The target is a four helix bundle protein from Flavobacteriia.

Target sequence: MAKIENFEDLEVWKSARILTKKVYLDFNVNKDYGFKDQIQRCSVSVMNNIAEGFCRNGDKEFHQYLKVAKASCGELKSMYYLAEDIQYINVDTAIERRLEANNLMNGIGKFMQYLRNSNKK

Starting binder sequence: DEIEDFLFFIHIILQFFATELFRNGGNTEILRIIQALIDVVLDLQDIVDDEDDDDDEEEERRRRRQ

Modelled complex:
């Protein structure tokens, strides 16, 4: 029996969902629709690559989707530097979001290691 | 594998210090330094993961020859 039967039970997915909500709320009233669209899509990409990868048939393919999710999380982190620089969000929020992105990236990395080790059995 | 475990552990330590410093209203410049260290650790994790992918492909080819 698999330990995780649904992507909704994955800690990395739960973390991505929480972070995505924060990203939407951070820019909810922002009128720079181009920037808003990009950063919000980037955060959704993290969630969806985790979910889509889980639904694929094979841990190796799932690993590749997780690599994309991790990269999207890095893009999100990058955009919070810009958001801070142009004062779309305050410094404290930008720092907090980058720390949250870093934690998620590490969690995705640990899960990728878990999948590799499971395949060796 | 042991290198990956070490890198994950170091990240957890750095993340903990940065989070606690942030929650206590700590110096922004120190937070930026810790962030830079975390960035290096994350980059190293990616390098190790790429190397492990290469090793897995070689092991898979070897297995198919047997």
């Amino acid at each position: 029996m698999a330990k995780i039967e649904n992507f909704e039970d994955l800690e990395v997915w739960k973390s991505a969902r929480i972070l995505t909500k924060k990203v939407y709320l951070d820019f909810n009233v922002n009128k720079d629709y181009g920037f808003k669209d990009q950063i919000q899509r980037c955060s959704v990409s993290v969630m969806n690559n985790i979910a889509e990868g889980f639904c694929r048939n094979g841990d190796k393919e799932f690993h590749q989707y997780l690599k994309v999710a991790k990269a999207s999380c890095g893009e999100l982190k990058s955009m919070y530097y810009l958001a801070e620089d142009i004062q779309y969000i305050n410094v404290d929020t930008a720092i907090e979001r980058r720390l949250e992105a870093n934690n998620l990236m590490n969690g995705i990395g640990k899960f990728m290691q878990y999948l590799r080790n499971s395949n060796k059995k | 594998d042991e290198i990956e475990d070490f890198l994950f552990f170091i990240h957890i330590i750095l993340q903990f210090f940065a989070t606690e410093l942030f929650r206590n209203g700590g110096n922004t410049e120190i937070l930026r330094i810790i962030q830079a260290l975390i960035d290096v650790v994350l980059d190293l994790q990616d390098i190790v993961d790429d190397e492990d992918d290469d090793d897995d492909e070689e092991e898979e080819r070897r297995r198919r020859r047997q």

All structures and binding changes here are computed predictions, not measurements.

Problem: What is F22H/T28R likely to do to the starting design's binding?

Solution: Likely enhance it, and this candidate becomes the current lead. On the binder's first helix, F22 rests against the target's D92, I95, E96 and L99; histidine keeps D92 and I95 and hydrogen-bonds to the D92 backbone. On the second helix, T28 only grazes the target's V91 and I95, whereas arginine lies against both and forms a salt bridge with D92. Either substitution could supply the gain.

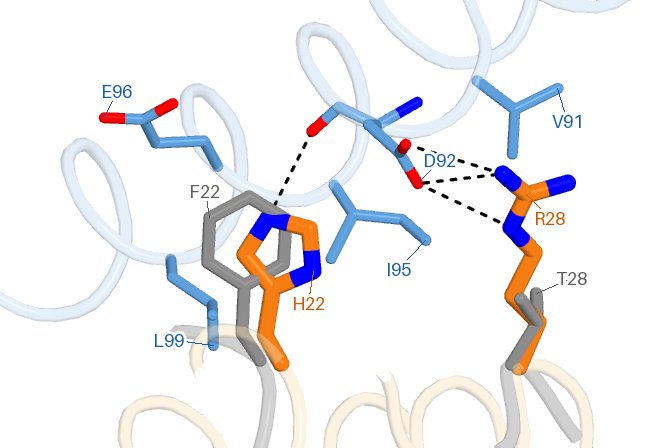
F22H/T28R beside the target's V91, D92, I95, E96 and L99, with old side chains gray, new ones orange and target residues blue. Here and below, any dashes link polar atoms that lie close in one sampled model; the text counts only contacts that most of the models share.

Problem: Is D5T/I38F likely to strengthen binding?

Solution: No, it probably weakens it greatly. Threonine keeps D5's hydrogen bond to the target's Q113. On the second helix, I38 touches the target's N102, and phenylalanine also reaches L99, but the binder's L42 loses N102 and N106. The ring may crowd its neighbor, though neither substitution is tested alone.

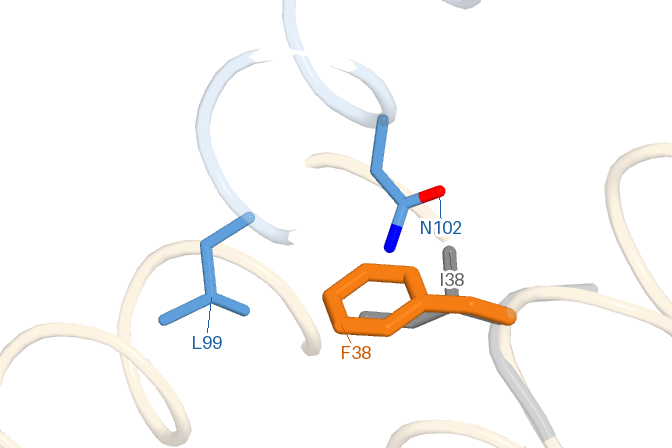
I38F beside the target's L99 and N102.

Problem: How is A18H/E60R predicted to fare against the current lead?

Solution: Far worse. The binder's small A18 sits against the target's L99, while E60 only brushes the target's K60. The candidate has no reliable modelled placement, so its contacts are unknown. Histidine may be too bulky for the space, but this pair cannot establish that.

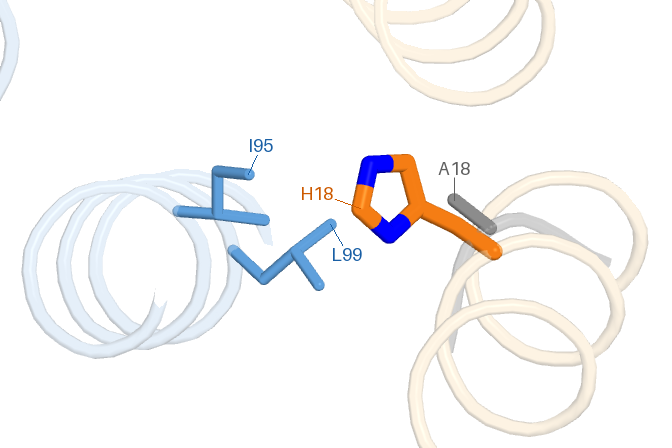
A18H beside the target's I95 and L99.

Problem: What does D50N do to the predicted strength of the complex?

Solution: Nothing notable, so the lead stands. On the second helix, a salt bridge to the target's K67 becomes a hydrogen bond. The binder's E4 and D52 gain salt bridges to the target's R116, while D49 loses its backbone bond there. The charge at position 50 seems dispensable.

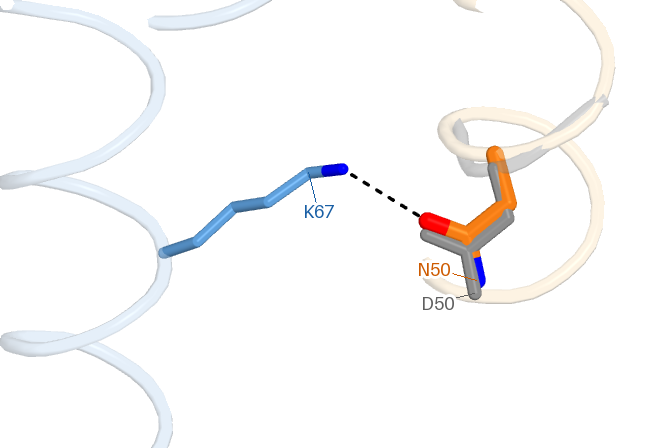
D50N beside the target's K67.

Problem: What is L42T likely to do to binding?

Solution: Likely diminish it. Leucine, midway along the second helix, covers the target's N102, M105 and N106; the shorter, polar threonine reaches only M105. The binder's D49 also trades the target's H63 and R116 for K70. Leucine's nonpolar bulk probably helps seat this helix.

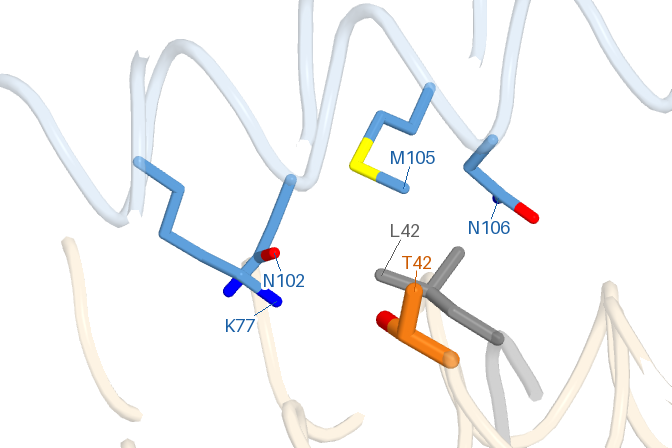
L42T beside the target's K77, N102, M105 and N106.

Problem: Is F8L likely to strengthen binding?

Solution: No, it probably weakens it. This first-helix ring lies across the target's G109, K110 and Q113, whereas leucine keeps only K110. Glycine has no side chain, leaving a shallow surface that a flat ring plausibly covers better.

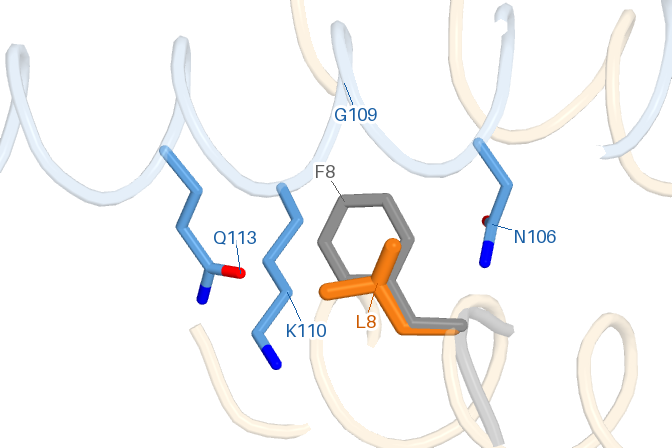
F8L beside the target's N106, G109, K110 and Q113.

Problem: How is D46T expected to compare with the current lead?

Solution: It fares worse. This second-helix aspartate forms a salt bridge with the target's K70, which neutral threonine scarcely touches. The binder's L42 also loses the target's N106. This charge pair appears to matter more than the one at position 50.

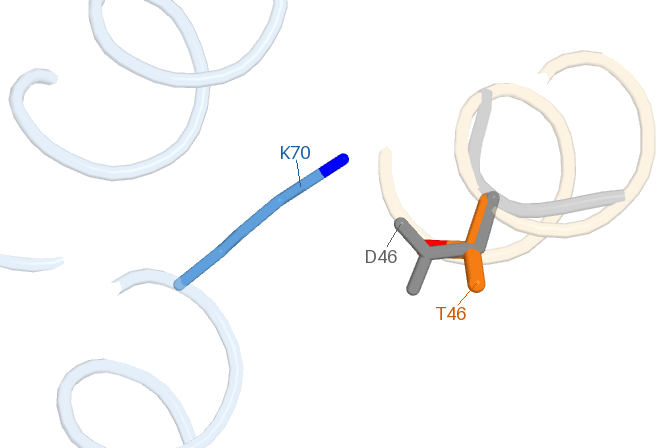
D46T beside the target's K70.

Problem: What does D1V do to the modelled strength of the complex?

Solution: Nothing notable, and D1 stays. At the binder's N-terminal tip, aspartate and valine both merely skim the target's Q113, so there is probably little to gain or lose.

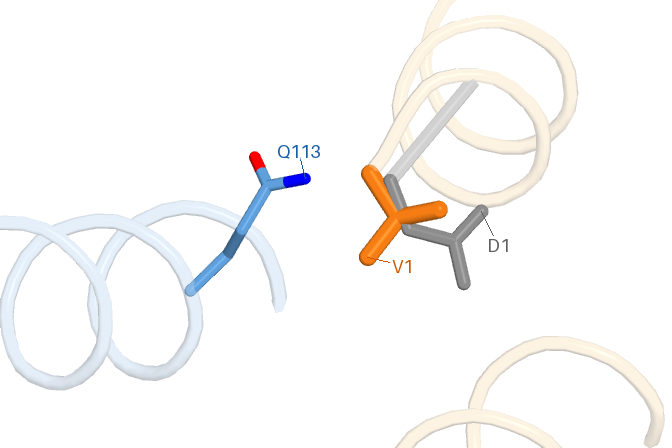
D1V beside the target's Q113.

Problem: What is F8Y/D56E likely to do to binding?

Solution: Likely diminish it. Tyrosine keeps phenylalanine's contacts, reaches the target's N106 and hydrogen-bonds to the G109 backbone. Late in the second helix, glutamate preserves D56's salt bridge to the target's R116 and adds packing against it. These richer contacts do not explain the decline, and neither substitution can be singled out.

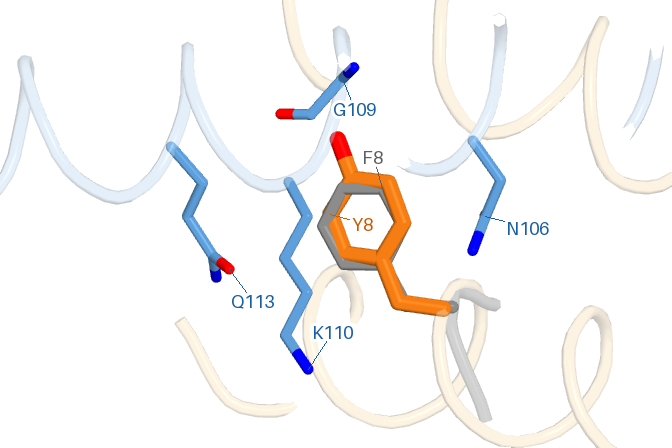
F8Y beside the target's N106, G109, K110 and Q113.

Problem: Is D5E/Q15D likely to strengthen binding?

Solution: No, it probably weakens it severely. On the lead's first helix, D5 hydrogen-bonds to the target's Q113, and Q15 touches N103 and donates a hydrogen bond to the L99 backbone. The candidate yields no trustworthy complex. Aspartate is shorter than glutamine and its side chain cannot donate that bond, a plausible cause, although D5E may contribute.

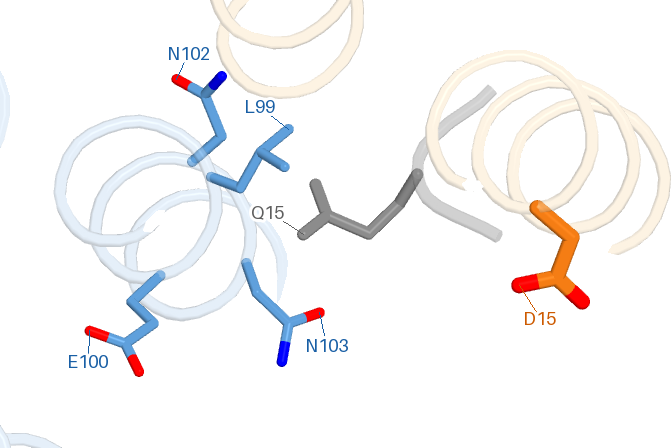
Q15D, laid onto the earlier design's pose, beside the target's L99, E100, N102 and N103.

Problem: How is E4Q predicted to fare against the current lead?

Solution: It fares better and becomes the current lead. Early in the first helix, glutamine rests on the target's Q113 just as glutamate does, but without the charge. Elsewhere, the binder's Q45 gains a hydrogen bond to the target's K70, while D5 loses its bond to Q113. That exchange does not clearly explain the gain.

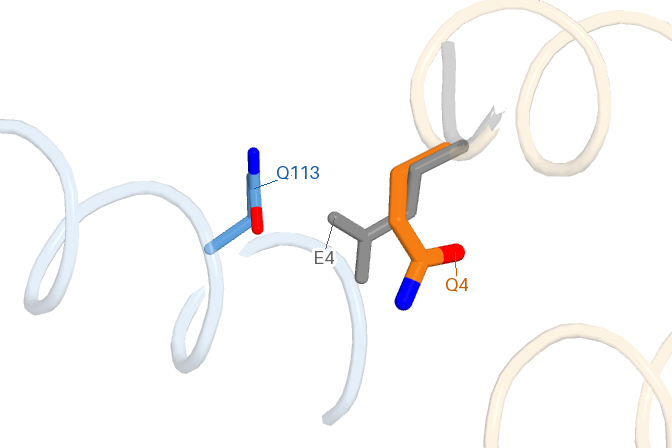
E4Q beside the target's Q113.

Problem: What does D1A do to the computed strength of the complex?

Solution: Nothing notable, so the lead is unchanged. The binder's D1 grazes the target's Q113 and K120, and alanine grazes only Q113. As with valine, the tip seems too peripheral to matter.

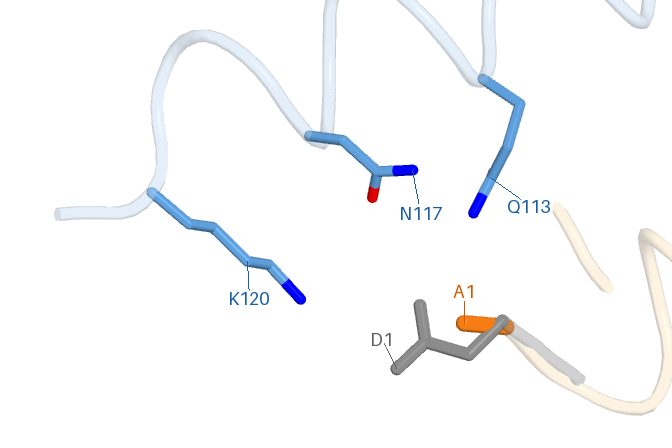
D1A beside the target's Q113, N117 and K120.

Problem: What is H11F likely to do to binding?

Solution: Likely enhance it, and the substitution joins the lead. On the first helix, histidine touches the target's N102 and N106, and phenylalanine adds N103. The binder's Q15 gives up packing on the target's L99 but gains hydrogen bonds to N102 and N103, while D5 regains Q113. A larger, nonpolar ring may lie well against the flat amide groups of these asparagines.

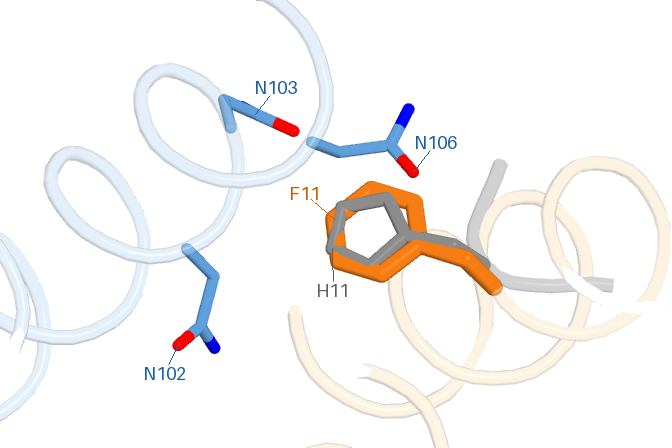
H11F beside the target's N102, N103 and N106.

Problem: Is Q45P likely to strengthen binding?

Solution: No, it probably weakens it drastically. The binder's Q45 hydrogen-bonds to the target's K70 and N106, and with proline no dependable placement emerges. Proline cannot make those bonds and lacks the backbone hydrogen a helix needs, so it may also distort the second helix.

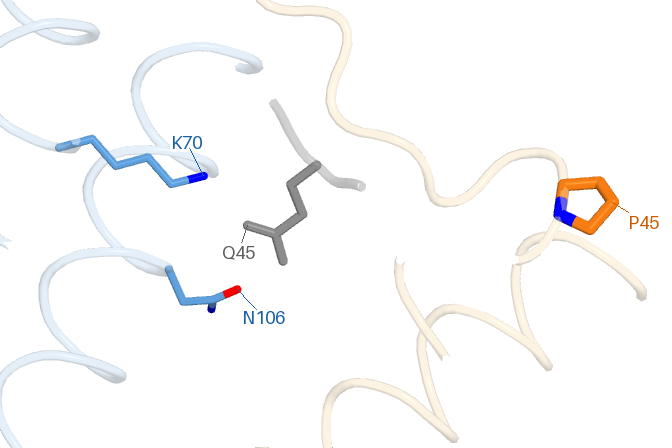
Q45P, laid onto the earlier design's pose, beside the target's K70 and N106.

Problem: How is F9S expected to compare with the current lead?

Solution: About equally, and F9 stays. Although it adjoins F8 on the first helix, this position makes no lasting target contact as phenylalanine or serine, which probably explains the tolerance. A distant salt bridge appears between the binder's E60 and the target's K60, without evident benefit.

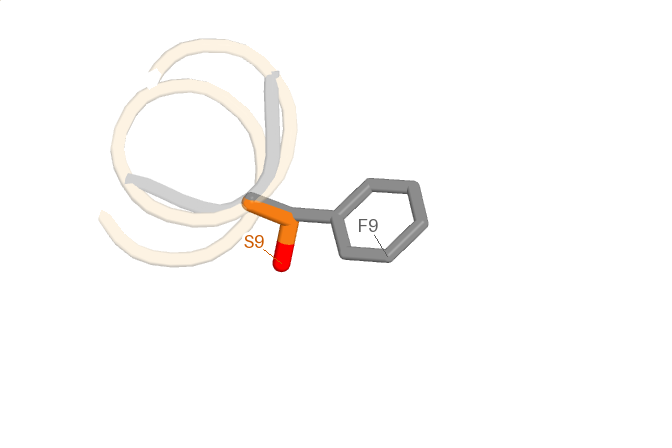
F9S, with no target residue close enough to be drawn.

Problem: What does E60R alone do to the predicted strength of the complex?

Solution: Nothing notable, and it is not kept. The binder's E60 has no persistent partner, and arginine puts a like charge near the target's K60 at no clear cost. This points to A18H as the likelier cause of the earlier pair's steep decline, though the lead has since changed.

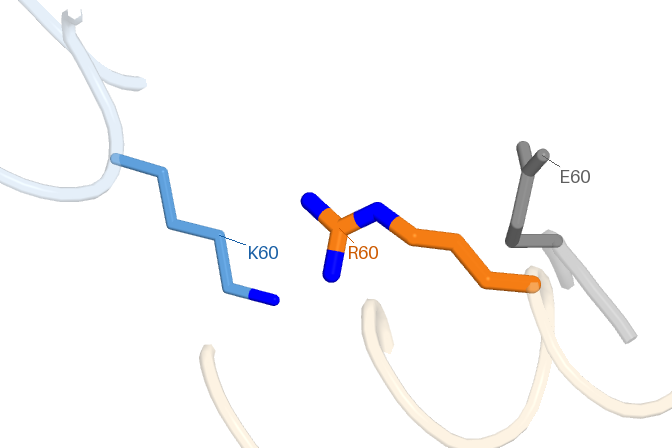
The binder's E60R beside the target's K60.

Problem: What is F11M likely to do to binding?

Solution: Likely diminish it, so F11 remains. Methionine keeps the target's N102 and N106 but, like histidine, misses N103. The binder's Q35 also loses its hydrogen bond to the target's N102, and L42 loses N106. Nonpolar character alone seems insufficient without the broad ring.

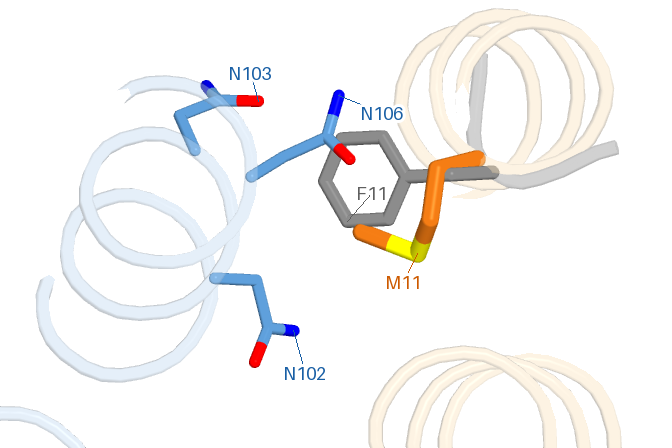
F11M beside the target's N102, N103 and N106.

The best design carries E4Q/H11F/F22H/T28R and is predicted to bind far better than the start, with a confidently modelled interface.

Final binder sequence: DEIQDFLFFIFIILQFFATELHRNGGNREILRIIQALIDVVLDLQDIVDDEDDDDDEEEERRRRRQ

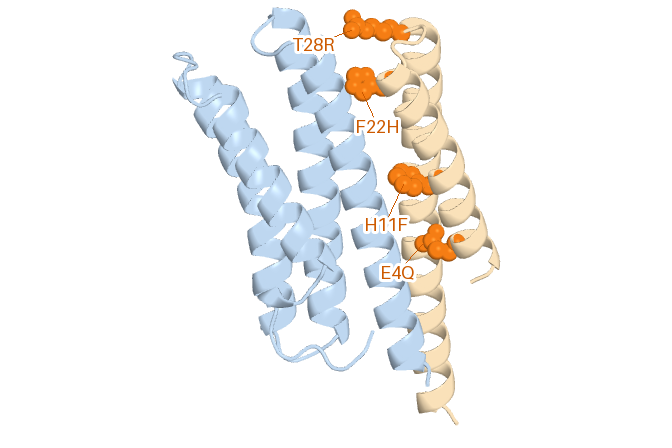
The whole final complex, with the target pale blue, the binder pale orange and side chains that differ from the start as orange spheres.

What does this target want from a binder? Along the binder's first helix, the predictions favor phenylalanine at 8, over the target's G109, K110 and Q113, and at 11, over its N102, N103 and N106. They prefer glutamine to glutamate at 4 and, more tentatively, a hydrogen-bond donor at 15 and a small residue at 18. The binder's H22 and R28 are favored as a pair around the target's V91, D92 and I95.

Along the second helix, they favor leucine at 42 against the target's M105, glutamine at 45 bonding to its K70 and N106, and aspartate at 46 paired with K70. The binder's D39, D49, D53 and D56 make further salt bridges to the target's basic residues, though none is tested alone. Binder positions 1, 9, 50 and 60 tolerate the substitutions tried.

The predictions argue against trimming the binder's side chains at 8, 11 or 42, removing the charge at 46 or placing proline at 45. Extra bulk at 18 or 38 is also suspect, and added contacts alone do not guarantee better predicted binding.